Scientist: A phenylalanine juts from a helix of the target, a Mu transposase C-terminal domain-containing protein from Hyphomicrobiales, and an 83-residue minibinder gathers around it.

The target is: MVLRLPNDRMQFWISFLPEAERTLRPTGIHLFNIRYWSPALAADIGRAKARLIVKYDPRDLSRVFVRRHSGSFVEARYADVTLAPITLWEAQAARRKLNAQGKREIDMHVLVRTALSQRELIEEAKHKTQGRLLLAKTNVDDDEVGSLPGVDSSKPVPSVEDLD

The starting binder is: KKKKKKKDDEEDEEELRKLAKKFIKLFKKLLRNGEISVSDYKELQKIKKKLKKYKDPDVQEIFEKAMTIAMKEFPDFPFDKNQ

Predicted starting complex, target first:
Amino acid sequence: MVLRLPNDRMQFWISFLPEAERTLRPTGIHLFNIRYWSPALAADIGRAKARLIVKYDPRDLSRVFVRRHSGSFVEARYADVTLAPITLWEAQAARRKLNAQGKREIDMHVLVRTALSQRELIEEAKHKTQGRLLLAKTNVDDDEVGSLPGVDSSKPVPSVEDLD
Amino acid sequence: KKKKKKKDDEEDEEELRKLAKKFIKLFKKLLRNGEISVSDYKELQKIKKKLKKYKDPDVQEIFEKAMTIAMKEFPDFPFDKNQ
Repeated sequence: MVLRLPNDRMQFWISFLPEAERTLRPTGIHLFNIRYWSPALAADIGRAKARLIVKYDPRDLSRVFVRRHSGSFVEARYADVTLAPITLWEAQAARRKLNAQGKREIDMHVLVRTALSQRELIEEAKHKTQGRLLLAKTNVDDDEVGSLPGVDSSKPVPSVEDLD
Repeated sequence: KKKKKKKDDEEDEEELRKLAKKFIKLFKKLLRNGEISVSDYKELQKIKKKLKKYKDPDVQEIFEKAMTIAMKEFPDFPFDKNQ
């Protein structure tokens, strides 16, 4: 018996995202030194035990998904929507650089601009080196997928061309 | 404790890498094919639960990386053009 990917891809996707718990403040949700806001969260401000589940996509920190007390998720975006999206690892690398420089308070503008500046340096380095070497390093995990580790299931390996 | 911790860390790290690799494989399979066997989905959910331990930031980092790697092949998911 097989299960199909649900038609509501967004709900399925949110269910698998990594999550944190954060306090909802009048200024919004703070995560990764970034401030997020949605007008849909206004009614939840000031409630007792106002810690909300926050789901985030490591590929794009420009928005998060916040579970309201009602149980529904709403999208909260960068409080400053003029800033470009960054990834989680770009934010972490920027924070490490800023900490190494002795910054005591890291505001989201400094963080995001530092991350974007580092991205630009990496892009320039790619153009100055053998262009394609960095791409080859990122494909290592795909080689692992080529081996069939379907040994976890105690059921026999099926006649597999029936399962595409 | 440090001697024991080193050995336990190596065993725990190996287990977490194995779980992360399996998560990546099963999650990609589901997204690529649009379907998955019930037994594979149960395994995927079990791995997700183990990797989403909120009290342990090292485990959460592994889950964050696993999601990132799995989703490299699907840059537009879930924002398909018809959605």

What holds them together?

Colleague: All the structures and outcomes here are computed predictions about the interface, with nothing measured. That phenylalanine, target Phe16, lies against binder Phe23, Phe27, Leu44, Lys48 and Met67. A short binder strand pairs with the target's N-terminal segment, while the third helix and tail reach target Trp13, Tyr56 and Trp89.

Scientist: Each round alters the template, our best design so far. What does arginine in place of binder Lys52 do?

Colleague: It outperforms the start in silico and becomes the template. This loop position keeps its salt bridge to target Glu19 and its hydrogen bond to the Leu17 backbone, still near the like-charged Lys55. Arginine also bonds to the Ser15 backbone and rests on Pro18, probably because its broad guanidinium group can reach several partners.

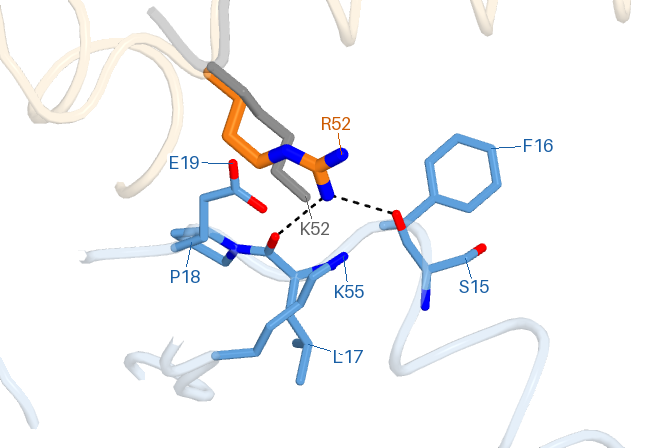
Arginine in place of Lys52 near target Ser15, Leu17, Pro18 and Glu19, with the old side chain gray, the new orange and target residues blue. The close-ups each come from a single predicted structure, whose polar contacts are dashed; only those that persist from model to model count as bonds in the text.

Scientist: And tryptophan in place of Phe23, in the first helix, with glutamine in place of Arg52?

Colleague: The pair performs about level, so the template stays. Either ring covers target Phe16. Glutamine gives up the salt bridge and the bonds to Ser15 and Leu17, but finds the Glu19 backbone. One substitution could be offsetting the other.

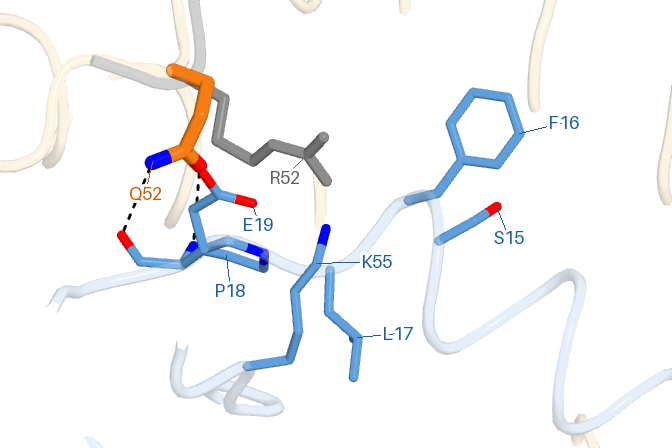
Glutamine in place of Arg52, with target Ser15, Leu17, Pro18 and Glu19.

Scientist: What about isoleucine in place of Gln83, at the binder's C-terminus?

Colleague: It is expected to hurt badly, and no reliable complex emerges. Gln83 has no lasting contact with the target, so the interface offers no explanation.

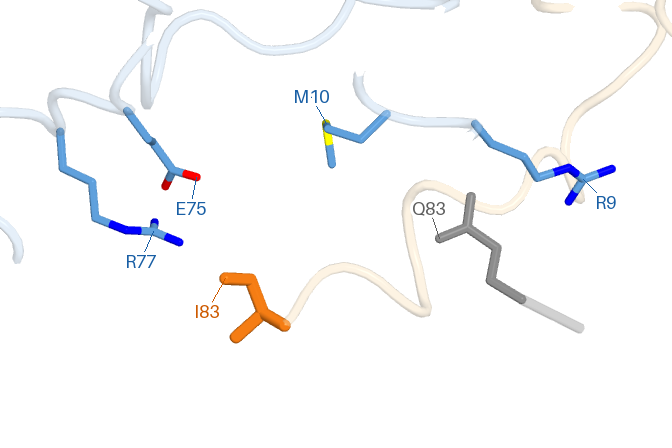
Isoleucine in place of Gln83, overlaid on the template's pose with target Arg9 and Met10.

Scientist: Back in the first helix, isoleucine in place of Phe27?

Colleague: That underperforms severely in silico, leaving the binder's placement uncertain. Phe27 nestles against target Phe12 and Phe16, and a shorter, branched side chain probably cannot fill that aromatic patch.

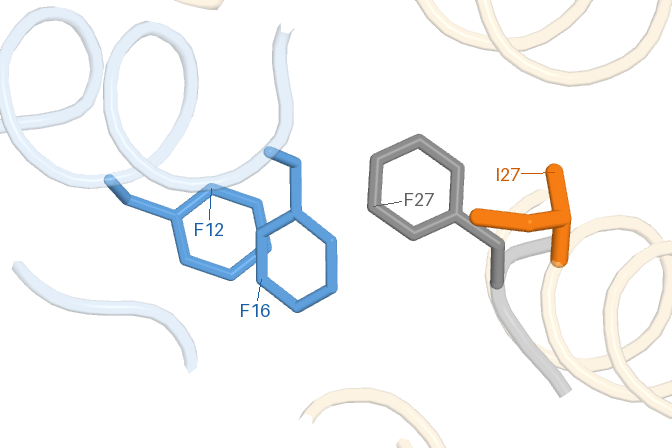
Isoleucine in place of Phe27, overlaid on the template's pose with target Phe12 and Phe16.

Scientist: Suppose we combine alanine in place of Arg17 with arginine in place of Lys48.

Colleague: Expect them to hurt considerably. Binder position 17, in the first helix, stays off the interface. Arg48, in the second, meets target Phe16 and the Ser15 backbone just as lysine does. Elsewhere, binder Tyr54 loses target Ala20 and Glu21, but neither substitution can be singled out.

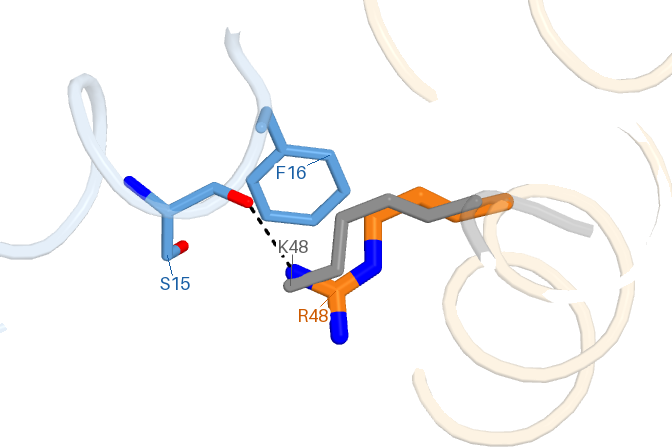
Arginine in place of Lys48, with target Ser15 and Phe16.

Scientist: How about tyrosine in place of Phe63 and glutamate in place of Phe79?

Colleague: Together they underperform heavily in silico, with no trustworthy pose. Phe63, in the third helix, sits on target Pro18, and Phe79, in the tail, on Met10. Adding a hydroxyl or a charge at such nonpolar contacts may be costly, though either could be responsible.

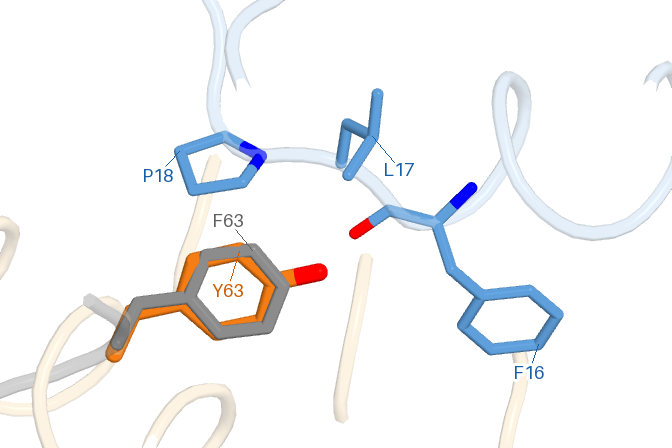
Tyrosine in place of Phe63, overlaid on the template's pose with target Phe16, Leu17 and Pro18.

Scientist: In the binder's strand, phenylalanine in place of Ile36 and isoleucine in place of Ser37?

Colleague: These are expected to hurt greatly, and the docking becomes doubtful. Ile36 pairs backbone to backbone with target Leu3, while Ser37 only grazes Met1 and Val2. The extra bulk might disturb the pairing.

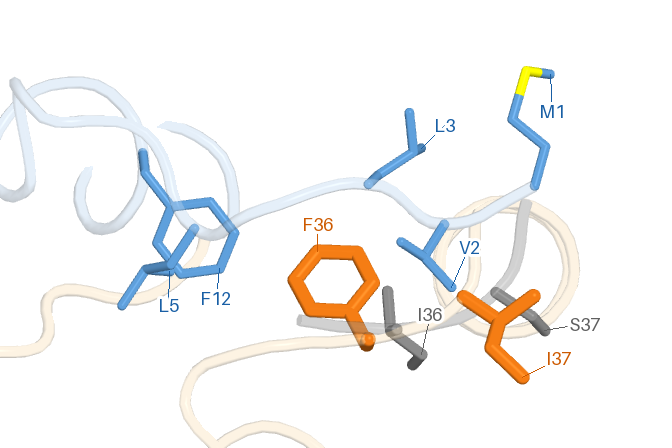
Phenylalanine in place of Ile36 and isoleucine in place of Ser37, overlaid on the template's pose with target Met1, Val2 and Leu3.

Scientist: Methionine in place of Lys21, in the first helix?

Colleague: It underperforms by a wide margin in silico, without a convincing complex. Lys21 holds no steady grip on the target, so the contacts leave this unexplained.

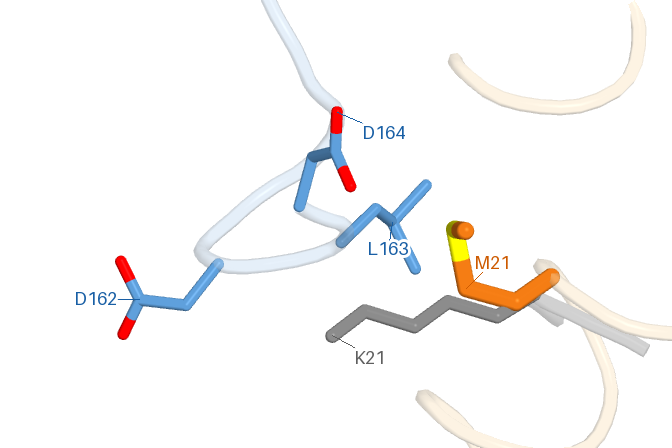
Methionine in place of Lys21, overlaid on the template's pose with target Asp162, Leu163 and Asp164.

Scientist: What happens with tryptophan in place of Tyr41, in the second helix?

Colleague: It should hurt a great deal, as the prediction settles on no dependable pose. Tyr41 leans on target Leu3, where the larger indole may not fit.

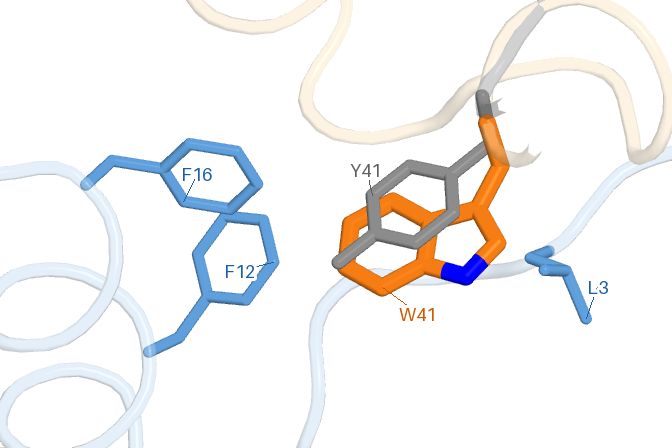
Tryptophan in place of Tyr41, with target Leu3, Phe12 and Phe16.

Scientist: And proline in place of Glu64, in the third helix?

Colleague: Proline underperforms drastically in silico, giving no credible arrangement. Glu64 hydrogen-bonds to target Tyr56 and touches Pro18, Pro58, Leu88 and Trp89. Proline cannot supply that bond and, lacking a backbone NH, probably distorts the helix.

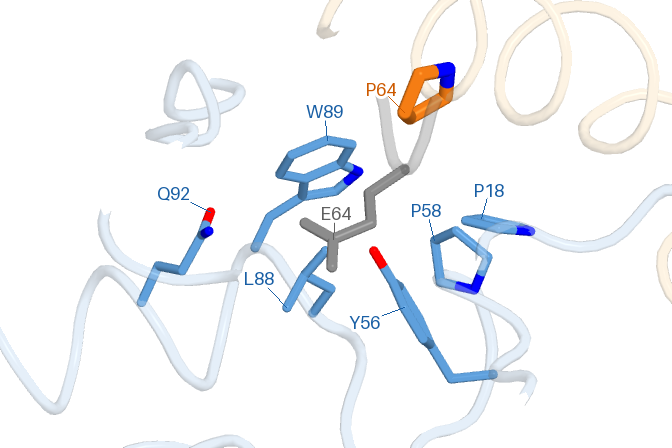
Proline in place of Glu64, with target Pro18, Tyr56, Leu88 and Trp89.

Scientist: Take leucine in place of Glu61 with tryptophan in place of Phe77.

Colleague: They roughly match the template in silico and are not adopted. Leu61, in the third helix, settles against target Trp89, which glutamate only brushes. Trp77, in the tail, keeps target Leu5, Arg9, Phe12 and the backbone bond to Arg59, but loses Trp13. Gain and loss may cancel.

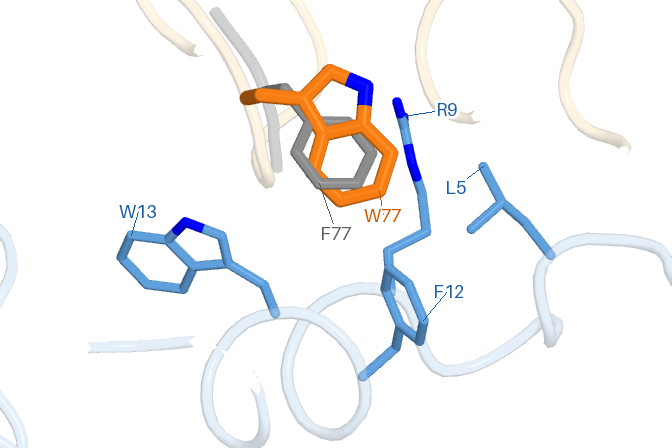
Tryptophan in place of Phe77, with target Leu5, Arg9, Phe12 and Trp13.

Scientist: Then tyrosine in place of Phe77, by itself?

Colleague: That is expected to hurt sharply, and the pose becomes unreliable. Since tryptophan is accommodated, at least alongside Leu61, size alone seems an unlikely cause. The hydroxyl may lack a partner among target Leu5, Phe12 and Trp13.

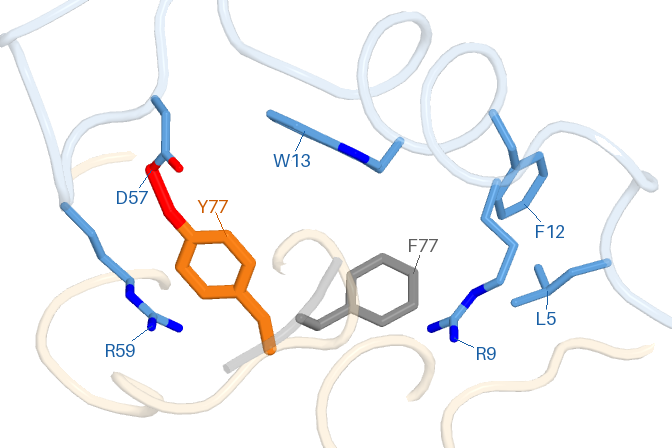
Tyrosine in place of Phe77, with target Leu5, Arg9, Phe12 and Trp13.

Scientist: In the third helix, arginine in place of Lys65 and isoleucine in place of Met67?

Colleague: This pair outperforms the template in silico, so both join Arg52 in the new template. Arg65 lies on target Trp89, as lysine does. Position 67 trades target Phe16 for Trp13 and Pro58, whose rings may suit a compact, branched side chain. The credit cannot be divided between them.

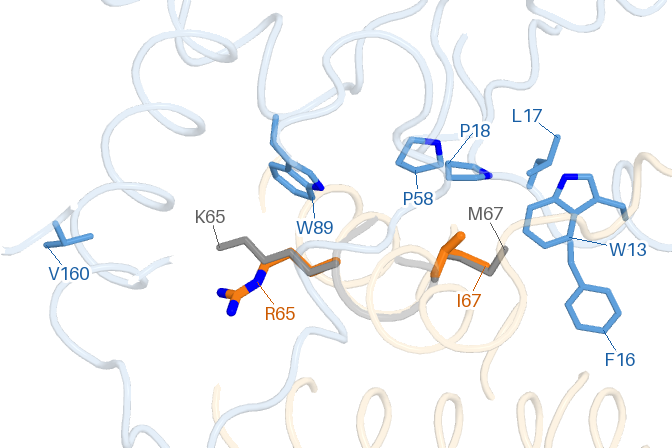
Arginine in place of Lys65 and isoleucine in place of Met67, with target Trp13, Phe16, Pro58 and Trp89.

Scientist: What of glutamine in place of Glu64?

Colleague: It underperforms markedly in silico. The bond to target Tyr56 survives, but the pose shifts and contact with Leu88 and Trp89 goes. Binder Arg52 also lets go of target Leu17 and Pro18. The shapes are so similar that the lost charge may matter.

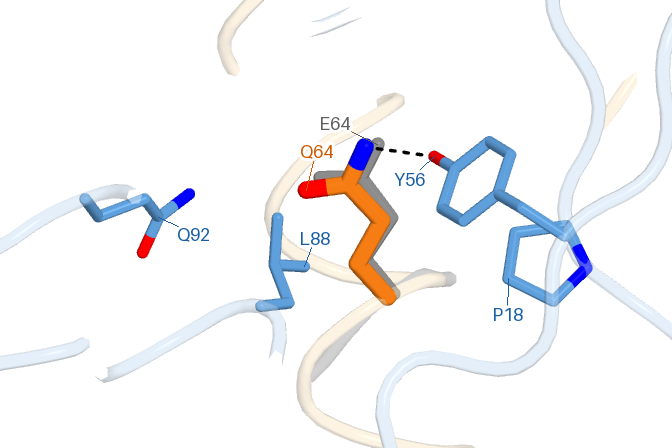
Glutamine in place of Glu64, with target Pro18, Tyr56 and Leu88.

Scientist: In the tail, tryptophan in place of Pro78?

Colleague: It is expected to hurt. Proline touches target Arg9, Met10 and Trp13; tryptophan keeps Trp13 and reaches Arg59, abandoning the others. Binder Leu31 also loses target Leu5. Proline's rigid ring may help seat the tail.

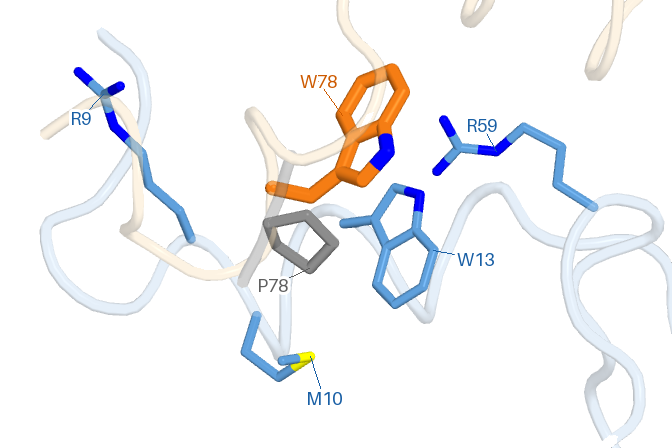
Tryptophan in place of Pro78, with target Arg9, Met10, Trp13 and Arg59.

Scientist: Now isoleucine in place of Val38, in the second helix, with histidine in place of Glu64?

Colleague: In silico the combination underperforms substantially. Ile38 preserves valine's contacts with target Met1 and Leu3, and His64 still bonds to Tyr56 but leaves Trp89. Binder Arg52 slips off target Pro18, and Tyr54 off Glu19 and Glu21. This round alone cannot assign the cause.

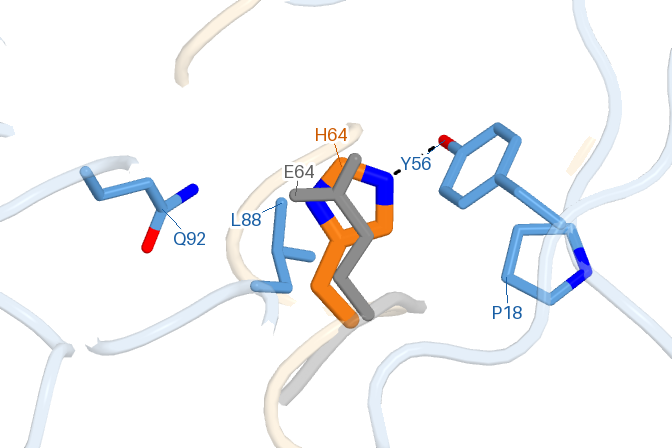
Histidine in place of Glu64, with target Pro18, Tyr56 and Leu88.

Scientist: And isoleucine in place of Val38 alone?

Colleague: Even alone, it is expected to hurt severely. It still touches target Met1 and Leu3, but here the backbone bond to Met1 disappears, and binder Arg52 loses target Leu17 and Pro18. Both isoleucine variants loosen that distant loop, suggesting that the extra carbon nudges the whole binder.

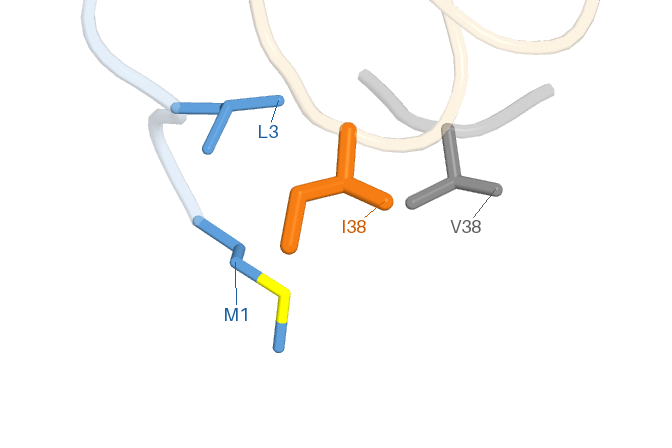
Isoleucine in place of Val38, with target Met1 and Leu3.

Scientist: And histidine in place of Glu64 alone?

Colleague: It underperforms in silico, though less than the pair. Histidine keeps glutamate's contacts and adds target Pro58, yet binder Tyr54 loses target Glu19, Glu21 and Ile53. As with glutamine, retaining the Tyr56 bond is not enough, so the carboxylate itself may be preferred.

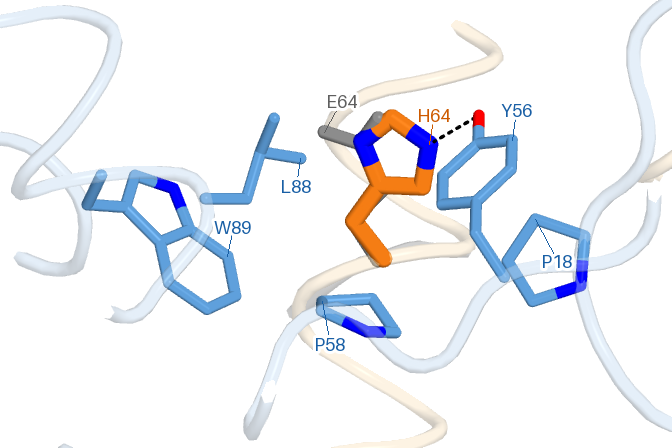
Histidine in place of Glu64, with target Pro18, Tyr56, Pro58, Leu88 and Trp89.

Scientist: Which design comes out best overall?

Colleague: The template carrying Arg52, Arg65 and Ile67, which outperforms the start in silico and has a confidently predicted interface.

Its sequence is: KKKKKKKDDEEDEEELRKLAKKFIKLFKKLLRNGEISVSDYKELQKIKKKLRKYKDPDVQEIFERAITIAMKEFPDFPFDKNQ

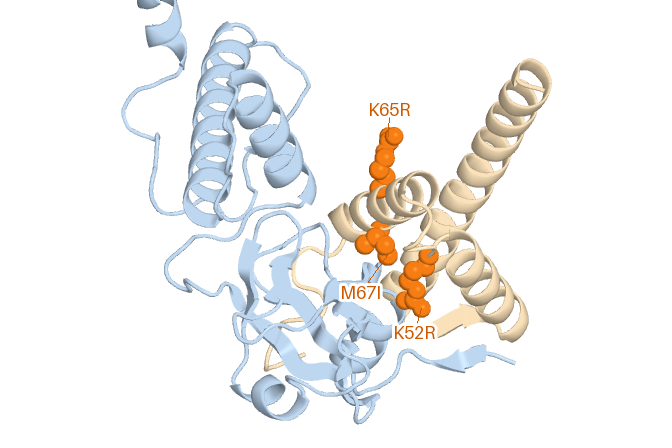
The whole final complex, target pale blue and binder pale orange, with side chains that differ from the start as orange spheres.

Scientist: So what does this target want from a binder?

Colleague: The predictions favor nonpolar cover over target Phe12, Trp13 and Phe16, notably from binder Phe27 and Phe77, with Pro78 beside them. They favor backbone pairing along the target's N-terminus, with Ile36, Val38 and Tyr41 left at their present size. On the polar side, they favor binder Arg52 reaching target Glu19 and nearby backbone oxygens, and Glu64 bonding to Tyr56. Taken together, Ile67 against target Trp13 and Pro58 and Arg65 against Trp89 are expected to help.

They disfavor replacing binder Glu64 with proline, glutamine or histidine, shrinking Phe27, adding a hydroxyl to Phe77, and enlarging Val38, Tyr41 or Pro78. Even outside the interface, greasy replacements for Lys21 or Gln83 are expected to hurt.